# Mutating a minibinder against an archaeal YhbY family protein

A protein surface that mixes charge with hydrocarbon poses a chemical problem: a partner must cover the nonpolar patches without stranding charged groups away from water. The target here, a YhbY family RNA-binding protein from Archaea, presented such a mixture, with lysine and arginine beside aliphatic and aromatic side chains on its strands and loops.

Target sequence: MSREFKPSVRIGKTGLTDGITEEIKGQLKSRILVKIKMNKGIYDREARIQIWEHLEQETGATLVMSRGNVGVLWLN

Starting design, an 87-residue minibinder: MEEEEEEEEDEEEDEEIVDKVMDLFLKIEARAKNPEIRKIFRKVAKKGNFEVIYEYYPELRKAIEEGDDEELLKILKEVLARMEASS

Backbone model:
């Protein structure tokens, strides 16, 4: 049976705020992986790509995988 | 703004696949005490194309469950080679 992971951070209508970015950085210091989920119905594909790219730039983490609204960051 | 009903149905499947890959990632990372596994897995992780990892899910899960580090290394080398071929 697959292990389920709750998202560590959600990104809603207000977008990728400095507060959310700092929370993600903090979680990357204590967790091997950080799962991020964007709320449904807010962002199209191009906006999601820009959010993932911004997160990689700001955190230094690698986006290991993303599918739709869900992605995983790893800070090596 | 489009209605995204198809993405809602796919979102549950997408999250399930991501969760499986996360579980594999953590289990392989736990084996990184073995320096050969650590070296190859860092290369795989830096590529960030874990769709390839998911294609090997049954084989990777079996190697991990059996504690078969040599089989795990073999699979990771195949994964890296495929990731490099598609970049």
């Amino acid at each position: 049976m697959s292990r389920e992971f709750k998202p560590s951070v959600r990104i809603g209508k207000t977008g990728l705020t400095d507060g959310i970015t700092e929370e993600i950085k903090g979680q990357l210091k204590s967790r091997i992986l950080v799962k991020i989920k964007m709320n449904k119905g807010i962002y199209d594909r191009e906006a999601r790509i820009q959010i993932w790219e911004h997160l990689e730039q700001e955190t230094g983490a690698t986006l290991v995988m993303s599918r739709g609204n869900v992605g995983v960051l790893w800070l090596n | 703004m489009e209605e995204e009903e198809e993405e809602e149905e796919d979102e549950e499947e997408d999250e399930e696949i991501v969760d499986k890959v996360m579980d594999l990632f953590l289990k392989i990372e736990a084996r990184a005490k073995n320096p050969e596994i650590r070296k190859i897995f860092r290369k795989v992780a830096k590529k960030g194309n874990f769709e390839v990892i998911y294609e090997y899910y049954p084989e990777l899960r079996k190697a991990i469950e059996e504690g078969d580090d040599e089989e795990l290394l073999k699979i990771l080398k195949e994964v890296l080679a495929r990731m490099e071929a598609s970049s």

All structures and binding effects below came from computation and are not experimental findings.

Initially, acidic residues on the binder's first helix formed salt bridges with the target's Lys35, Lys37 and Lys40. Further along, that helix laid nonpolar side chains against the target's Phe5, Leu33 and Val64, among others. The second helix reached the target's Trp74, and the third met its Val64, Met65 and Arg67. Each mutant was built from the best design so far and compared with it.

## 1. E11D and E29L

Under E11D and E29L, interaction with the target was predicted to be favoured. On the binder's first helix, Glu11 had formed a salt bridge with the target's Lys37, whereas the shorter Asp11 rested against Lys40. Glu29 had only grazed the target's Ile32; Leu29 settled against it, while binder Phe25 lost that contact. Leucine plausibly suited this nonpolar neighbour better than a carboxylate, but neither mutation was isolated. Both were carried forward.

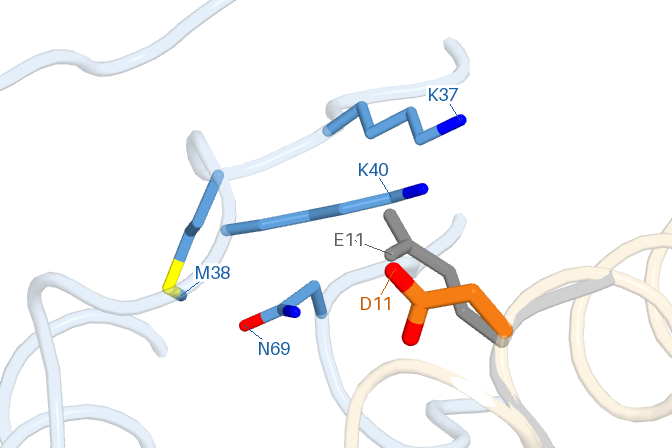
E11D, with the old side chain in gray, the new one in orange, and target residues including Lys37, Lys40 and Asn69 in blue. Dashes in these pictures mark polar contacts in a single prediction; the discussion ignores those that don't recur across predictions.

## 2. D23E and N49D

D23E with N49D rendered the modelled binder far less sticky toward the target. Binder Glu23 touched the target's Phe5, as Asp23 had. In a binder loop, Asn49 had brushed the target's Val64, but Asp49 made no consistent contact. Binder Phe25 also traded the target's Leu33 for Met65. These modest changes did not readily explain so large a loss, and the mutant was dropped.

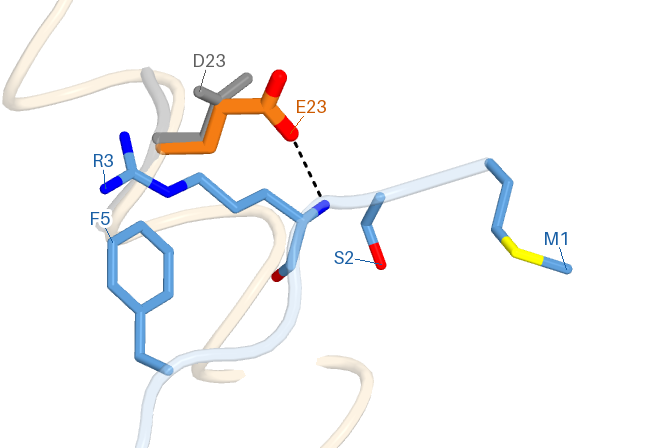
D23E beside the target's Ser2, Arg3 and Phe5.

## 3. D14N and N49D

On a quick pass, D14N with N49D seemed to hurt predicted binding. Asp14, on the binder's first helix, had lain against the target's Arg67; Asn14 stayed there and formed a hydrogen bond. Binder Asp49 again lost the light touch on the target's Val64. Removing a negative charge beside arginine may have cost more than the hydrogen bond returned. Neither mutation was kept.

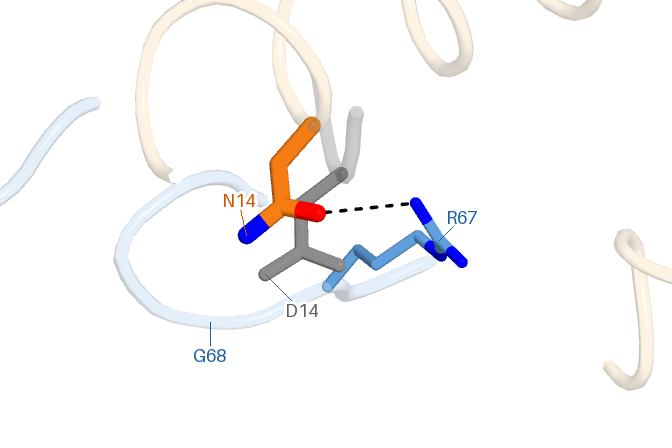
D14N with the target's Arg67 and Gly68.

## 4. F25Y and L26F

Carrying F25Y and L26F, the binder was impaired in predicted binding. Its Phe25, on the first helix, had nestled among the target's Leu33, Val64 and Trp74. Tyr25 contacted Ile32 and Leu33 and hydrogen-bonded to Trp74, but gave up Val64. Binder Phe26 retained the target partners of Leu26: Phe5, Ile32 and Leu33. The hydroxyl may have displaced the ring at position 25, although extra bulk next door could also have mattered. The pair was discarded.

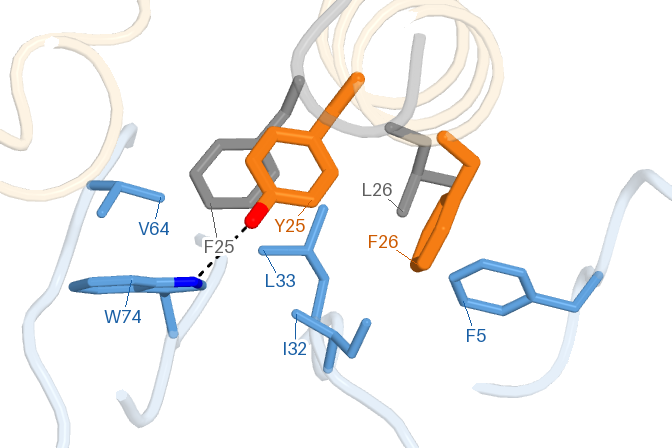
F25Y and L26F among the target's Phe5, Ile32, Leu33, Val64 and Trp74.

## 5. D14N and V18I

D14N with V18I was a predicted loss for binding. Binder Asn14 still leaned on the target's Arg67, this time without a hydrogen bond. One helical turn away, Val18 had touched the target's Arg67 and Val70, while the larger Ile18 reached Met65, Ser66, Val70 and Val72. Broader contact did not rescue the mutant, which was set aside. D14N had now appeared in two losses.

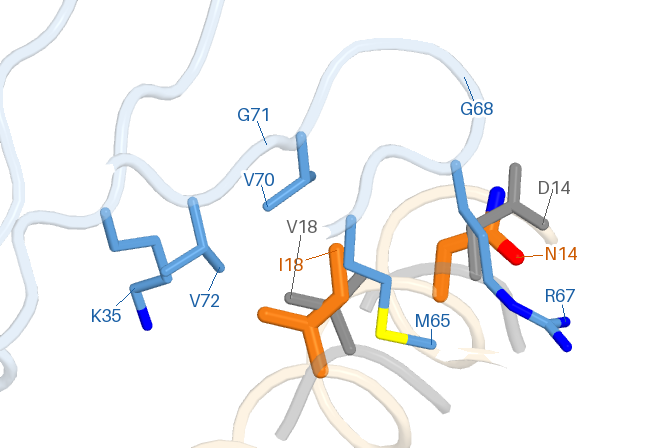
V18I and D14N near the target's Met65, Arg67, Val70 and Val72.

## 6. V18I and N49D

Here is what V18I and N49D did to the binder: they left predicted affinity about unchanged. Binder Ile18 kept the target's Arg67 and Val70 and added Met65, Ser66 and Val72. Asp49, like Asn49, skimmed the target's Val64. Since this pair was tolerated, D14N became the likelier cause of the losses in mutants 3 and 5, and D23E of that in mutant 2. The best design so far stayed in place.

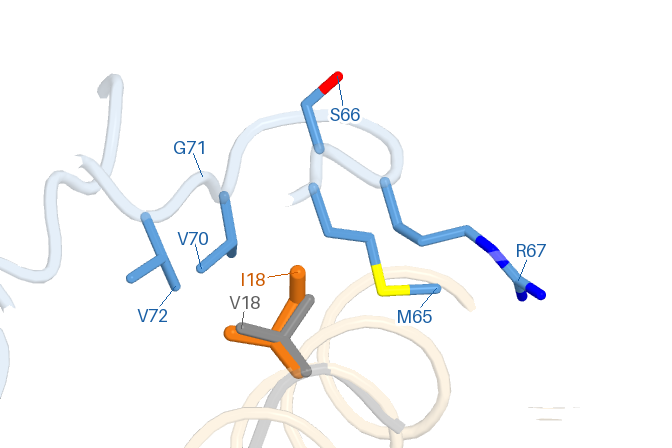
V18I with the target's Met65, Ser66, Arg67, Val70 and Val72.

## 7. F25D and K46F

Under F25D and K46F, the modelled interaction was strongly disfavoured. Binder Asp25 only grazed the target's Leu33 and Met65, where Phe25 had engaged Leu33, Val64 and Trp74. On the second helix, Lys46 had lightly touched the target's Thr62, Trp74 and Asn76; Phe46 found no lasting partner. The binder also shifted on the target. Replacing a large ring with a small carboxylate in nonpolar surroundings was the more plausible cause. Both mutations were dropped.

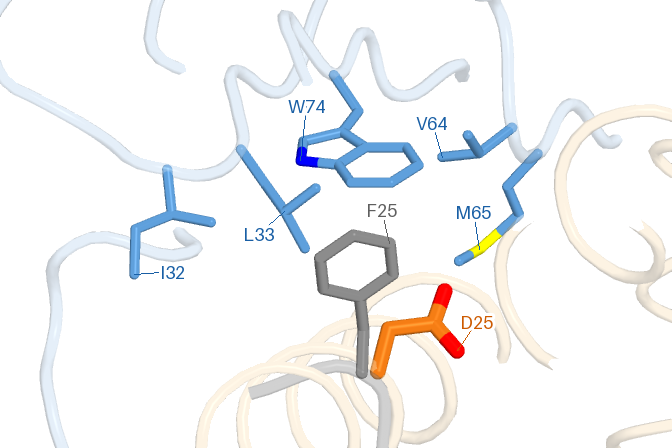
F25D facing the target's Leu33, Val64, Met65 and Trp74.

## 8. I17Q and E51L

I17Q with E51L rendered the binder no more or less sticky in the prediction. Its Ile17, on the first helix, had rested on the target's Met65 and Arg67, whereas Gln17 just brushed Arg67. On the third helix, Leu51 kept the contacts of Glu51 with those same target residues but could not form its salt bridge to Arg67. The mutations may have been individually neutral or may have cancelled. The pair was not adopted.

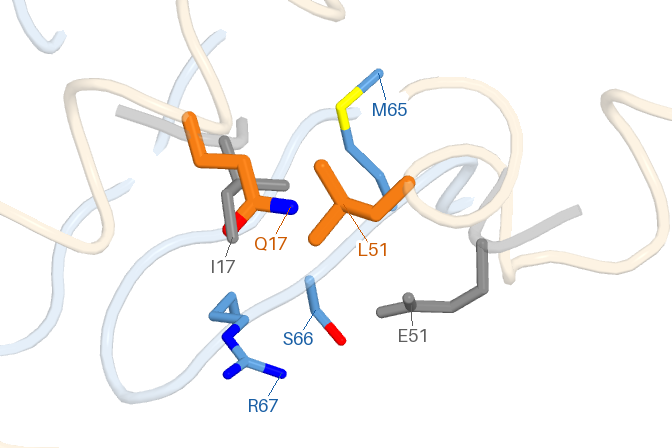
E51L and I17Q around the target's Met65, Ser66 and Arg67.

## 9. R42F and E51L

A quick pass on R42F with E51L suggested that they helped predicted binding. On the binder's second helix, Arg42 had made glancing contact with the target's Trp74 and Asn76; Phe42 lay against Trp74. Leu51 again covered the target's Met65 and Arg67, and although the Glu51 salt bridge disappeared, binder Asp14 now formed one with Arg67.

Phenylalanine could cover the tryptophan's indole while removing a positive charge near a basic target, and leucine suited methionine and the hydrocarbon stem of arginine. Credit could not be divided, because mutant 8 had also altered position 17. This became the best design so far, retaining E11D and E29L.

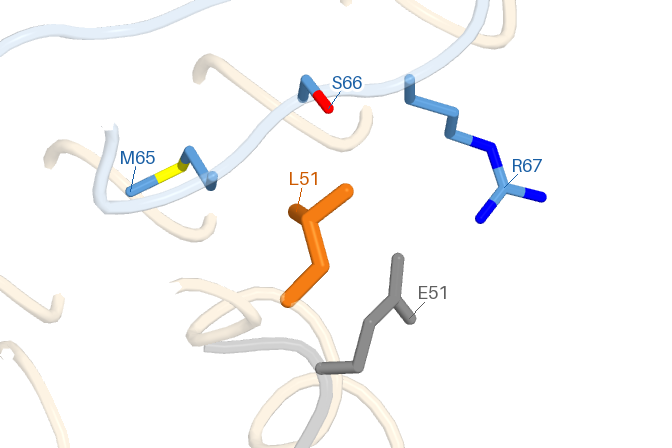
E51L beside the target's Met65, Ser66 and Arg67.

## 10. A45G and F50V

Carrying A45G and F50V, the binder was severely impaired in predicted binding. Ala45, on its second helix, had touched the target's Trp74; Gly45 only skimmed Leu63, Val64 and Met65. Phe50, on the third helix, had contacted the target's Met65 and formed a backbone hydrogen bond with Val64. Val50 lost both and met Arg67 as the binder shifted. Glycine and valine both favour helices poorly, so altered backbone geometry may have compounded the smaller side chains. Neither was retained.

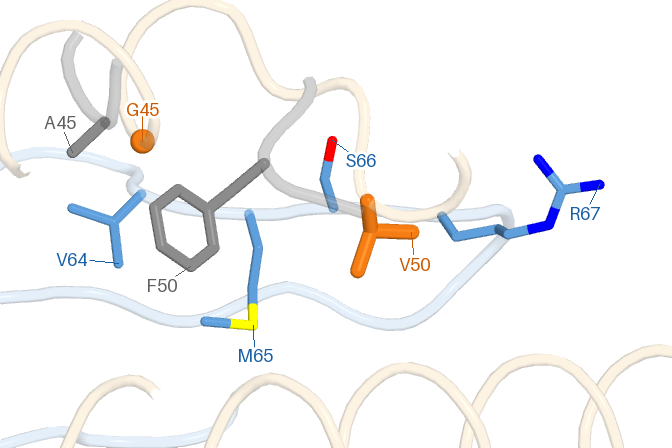
F50V and A45G near the target's Val64, Met65 and Arg67, with the old binder laid onto the new pose.

## 11. D14N and A45G

D14N with A45G was a loss for computed binding. Binder Asn14 exchanged the salt bridge to the target's Arg67 for a neutral hydrogen bond. Gly45, lacking alanine's methyl group, kept only faint contact with the target's Thr62, Val64 and Trp74. Each mutation had appeared in earlier losses, so either could have contributed. The mutant was discarded.

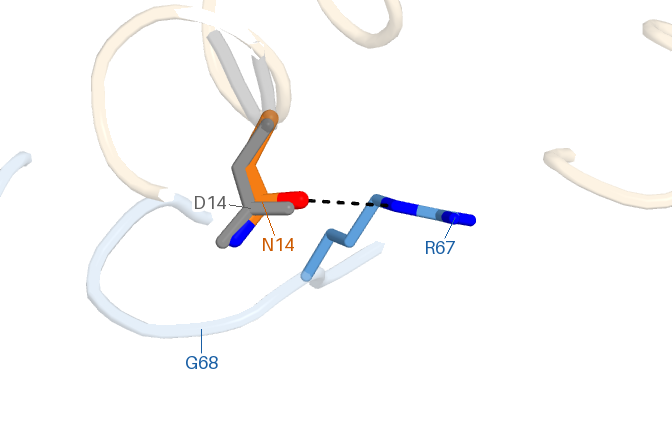
D14N next to the target's Arg67 and Gly68.

## 12. F42M and F50L

What F42M and F50L did was keep predicted affinity about the same. Binder Met42 took over the contact with the target's Trp74. Leu50 preserved the backbone hydrogen bond to the target's Val64 and touched both Val64 and Met65. Apparently neither position required an aromatic ring when a sizeable nonpolar side chain replaced it. The best design so far kept both phenylalanines.

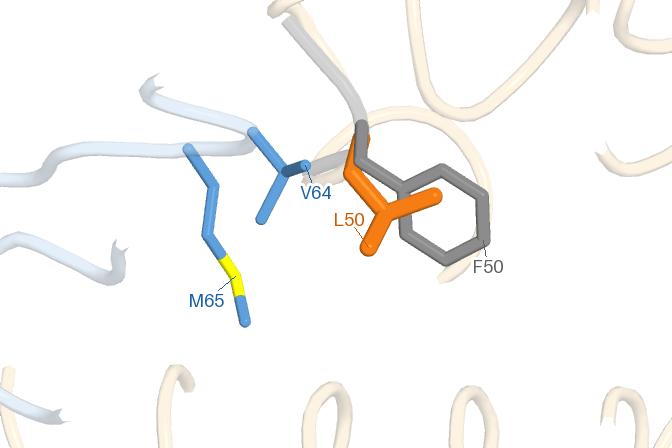
F50L with the target's Val64 and Met65.

## 13. D23L and K46E

Under D23L and K46E, the predicted interaction was essentially unaffected. Binder Asp23 had rested on the target's Phe5, while Leu23 only brushed Glu4 and Phe5. Glu46 stayed marginally in touch with the target's Thr62 and Asn76, losing the faint contact Lys46 had with Trp74. Tolerance of such different chemistry suggested that neither original side chain was essential. The mutations were not carried forward.

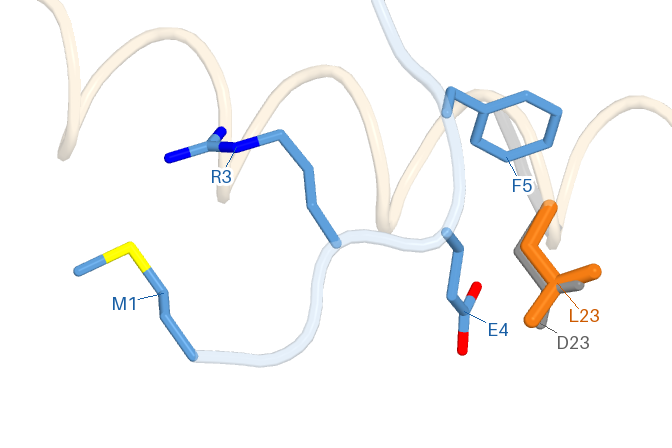
D23L near the target's Arg3, Glu4 and Phe5.

## 14. D23E and L51N

D23E with L51N rendered the modelled binder less sticky toward the target. Binder Glu23 again kept the contact with the target's Phe5. Asn51 hydrogen-bonded to the target's Arg67 but surrendered leucine's packing against Met65 and Arg67, and binder Met22 also lost Met65. Uncovering that methionine may have been costly. However, D23E had accompanied an earlier loss, for reasons the contacts left unexplained. The pair was dropped.

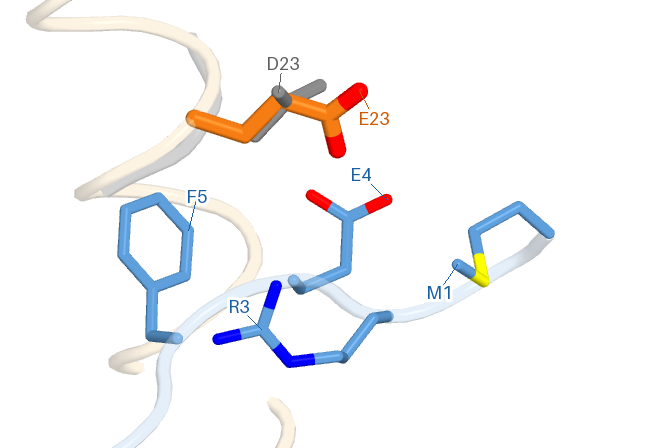
D23E alongside the target's Arg3, Glu4 and Phe5.

## 15. K20R and F25I

On a quick pass, K20R with F25I seemed to hurt predicted binding badly. On the binder's first helix, Arg20 lost the marginal contact of Lys20 with the target's Ser2. Ile25 held the target's Leu33 but reached neither Val64 nor Trp74, and binder Met22 and Leu26 both lost the target's Phe5. Position 25 was the likelier cause, suggesting that nonpolar character could not replace the reach of phenylalanine. Neither mutation was kept.

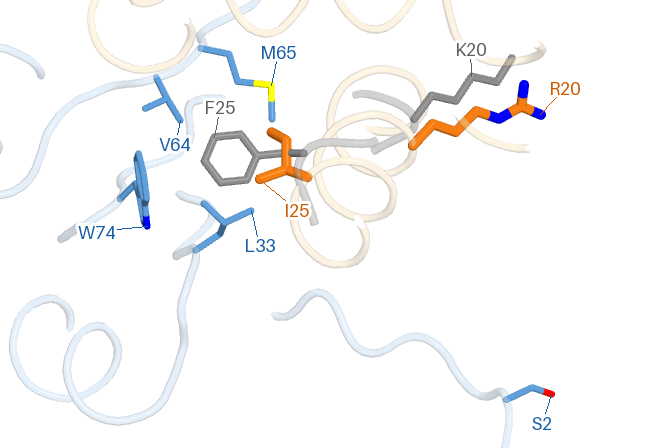
F25I and K20R with the target's Ser2, Leu33, Val64 and Trp74.

## 16. L26N and F42M

Carrying L26N and F42M, the binder was about unchanged in predicted binding. Its Leu26 had lain against the target's Phe5, Ile32 and Leu33, whereas Asn26 only grazed the latter two. Met42 again maintained contact with the target's Trp74. Position 26 therefore seemed to contribute less than its contacts implied. The best design so far was retained.

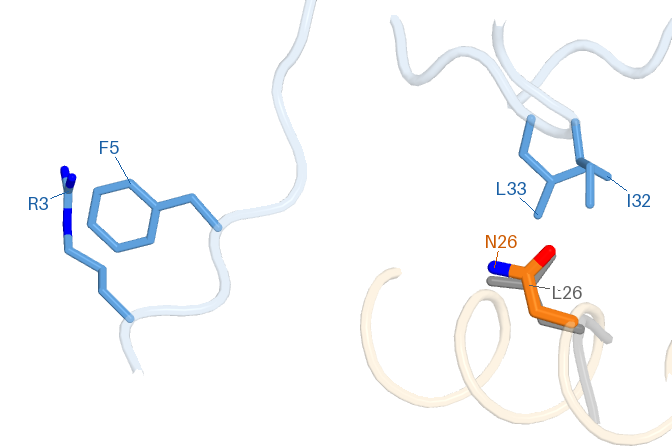
L26N beside the target's Phe5, Ile32 and Leu33.

## 17. F25V and L51R

F25V with L51R was a large predicted loss for binding. Binder Val25, like isoleucine before it, held the target's Leu33 but missed Val64 and Trp74. Arg51 scarcely reached the target's Met65 and lost contact with Arg67, perhaps through repulsion between like charges. Either mutation offered a plausible explanation, and both were discarded.

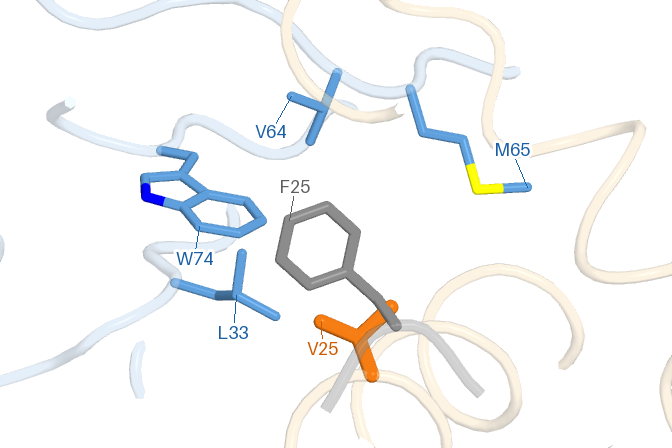
F25V facing the target's Leu33, Val64, Met65 and Trp74.

## The final design

The best design overall was mutant 9, carrying E11D, E29L, R42F and E51L. It was predicted to bind better than the starting design, and its interface was modelled with confidence.

Final sequence: MEEEEEEEEDDEEDEEIVDKVMDLFLKILARAKNPEIRKIFFKVAKKGNFLVIYEYYPELRKAIEEGDDEELLKILKEVLARMEASS

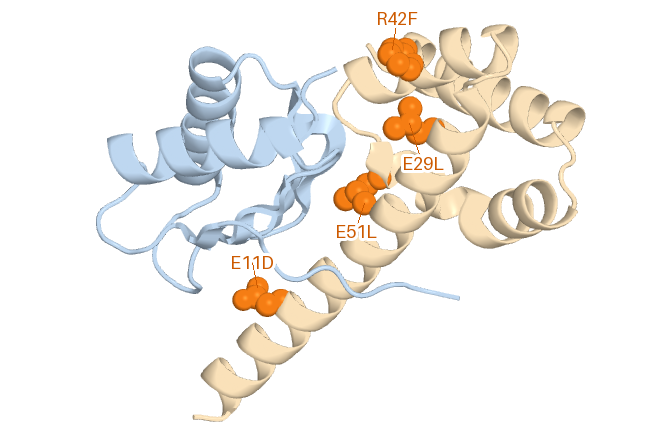
The final complex, with the target in pale blue, the binder in pale orange and side chains that differ from the start as orange spheres.

## What the predictions favoured

Because mutations came in pairs, individual preferences remained inferences. The clearest was for phenylalanine at binder position 25, spanning the target's Leu33, Val64 and Trp74. Every mutant replacing it fared worse, and far worse with aspartate, isoleucine or valine.

Around that ring, the predictions favoured nonpolar binder side chains: leucine at 29 against the target's Ile32, phenylalanine or methionine at 42 and alanine at 45 against Trp74, and leucine at 51 over Met65 and Arg67. Binder position 50 accepted phenylalanine or leucine, both preserving the backbone hydrogen bond to the target's Val64. Binder Met22 contacted a broad patch including the target's Phe5, Leu33 and Val72, but was never varied.

Along the target's basic face, the predictions favoured keeping binder Asp14 beside Arg67. The untested binder residues Glu15 and Asp19 supplied salt bridges, the former to the target's Lys35 and Lys37 and the latter to Lys35, while Asp11 finished hydrogen-bonded to its Asn69.

Besides replacements of Phe25, the binder residues to avoid on this evidence were asparagine at 14, glutamate at 23, glycine at 45 and, less certainly, valine at 50 and asparagine or arginine at 51. New hydrogen bonds did not rescue mutants that had given up a complementary charge or nonpolar contact.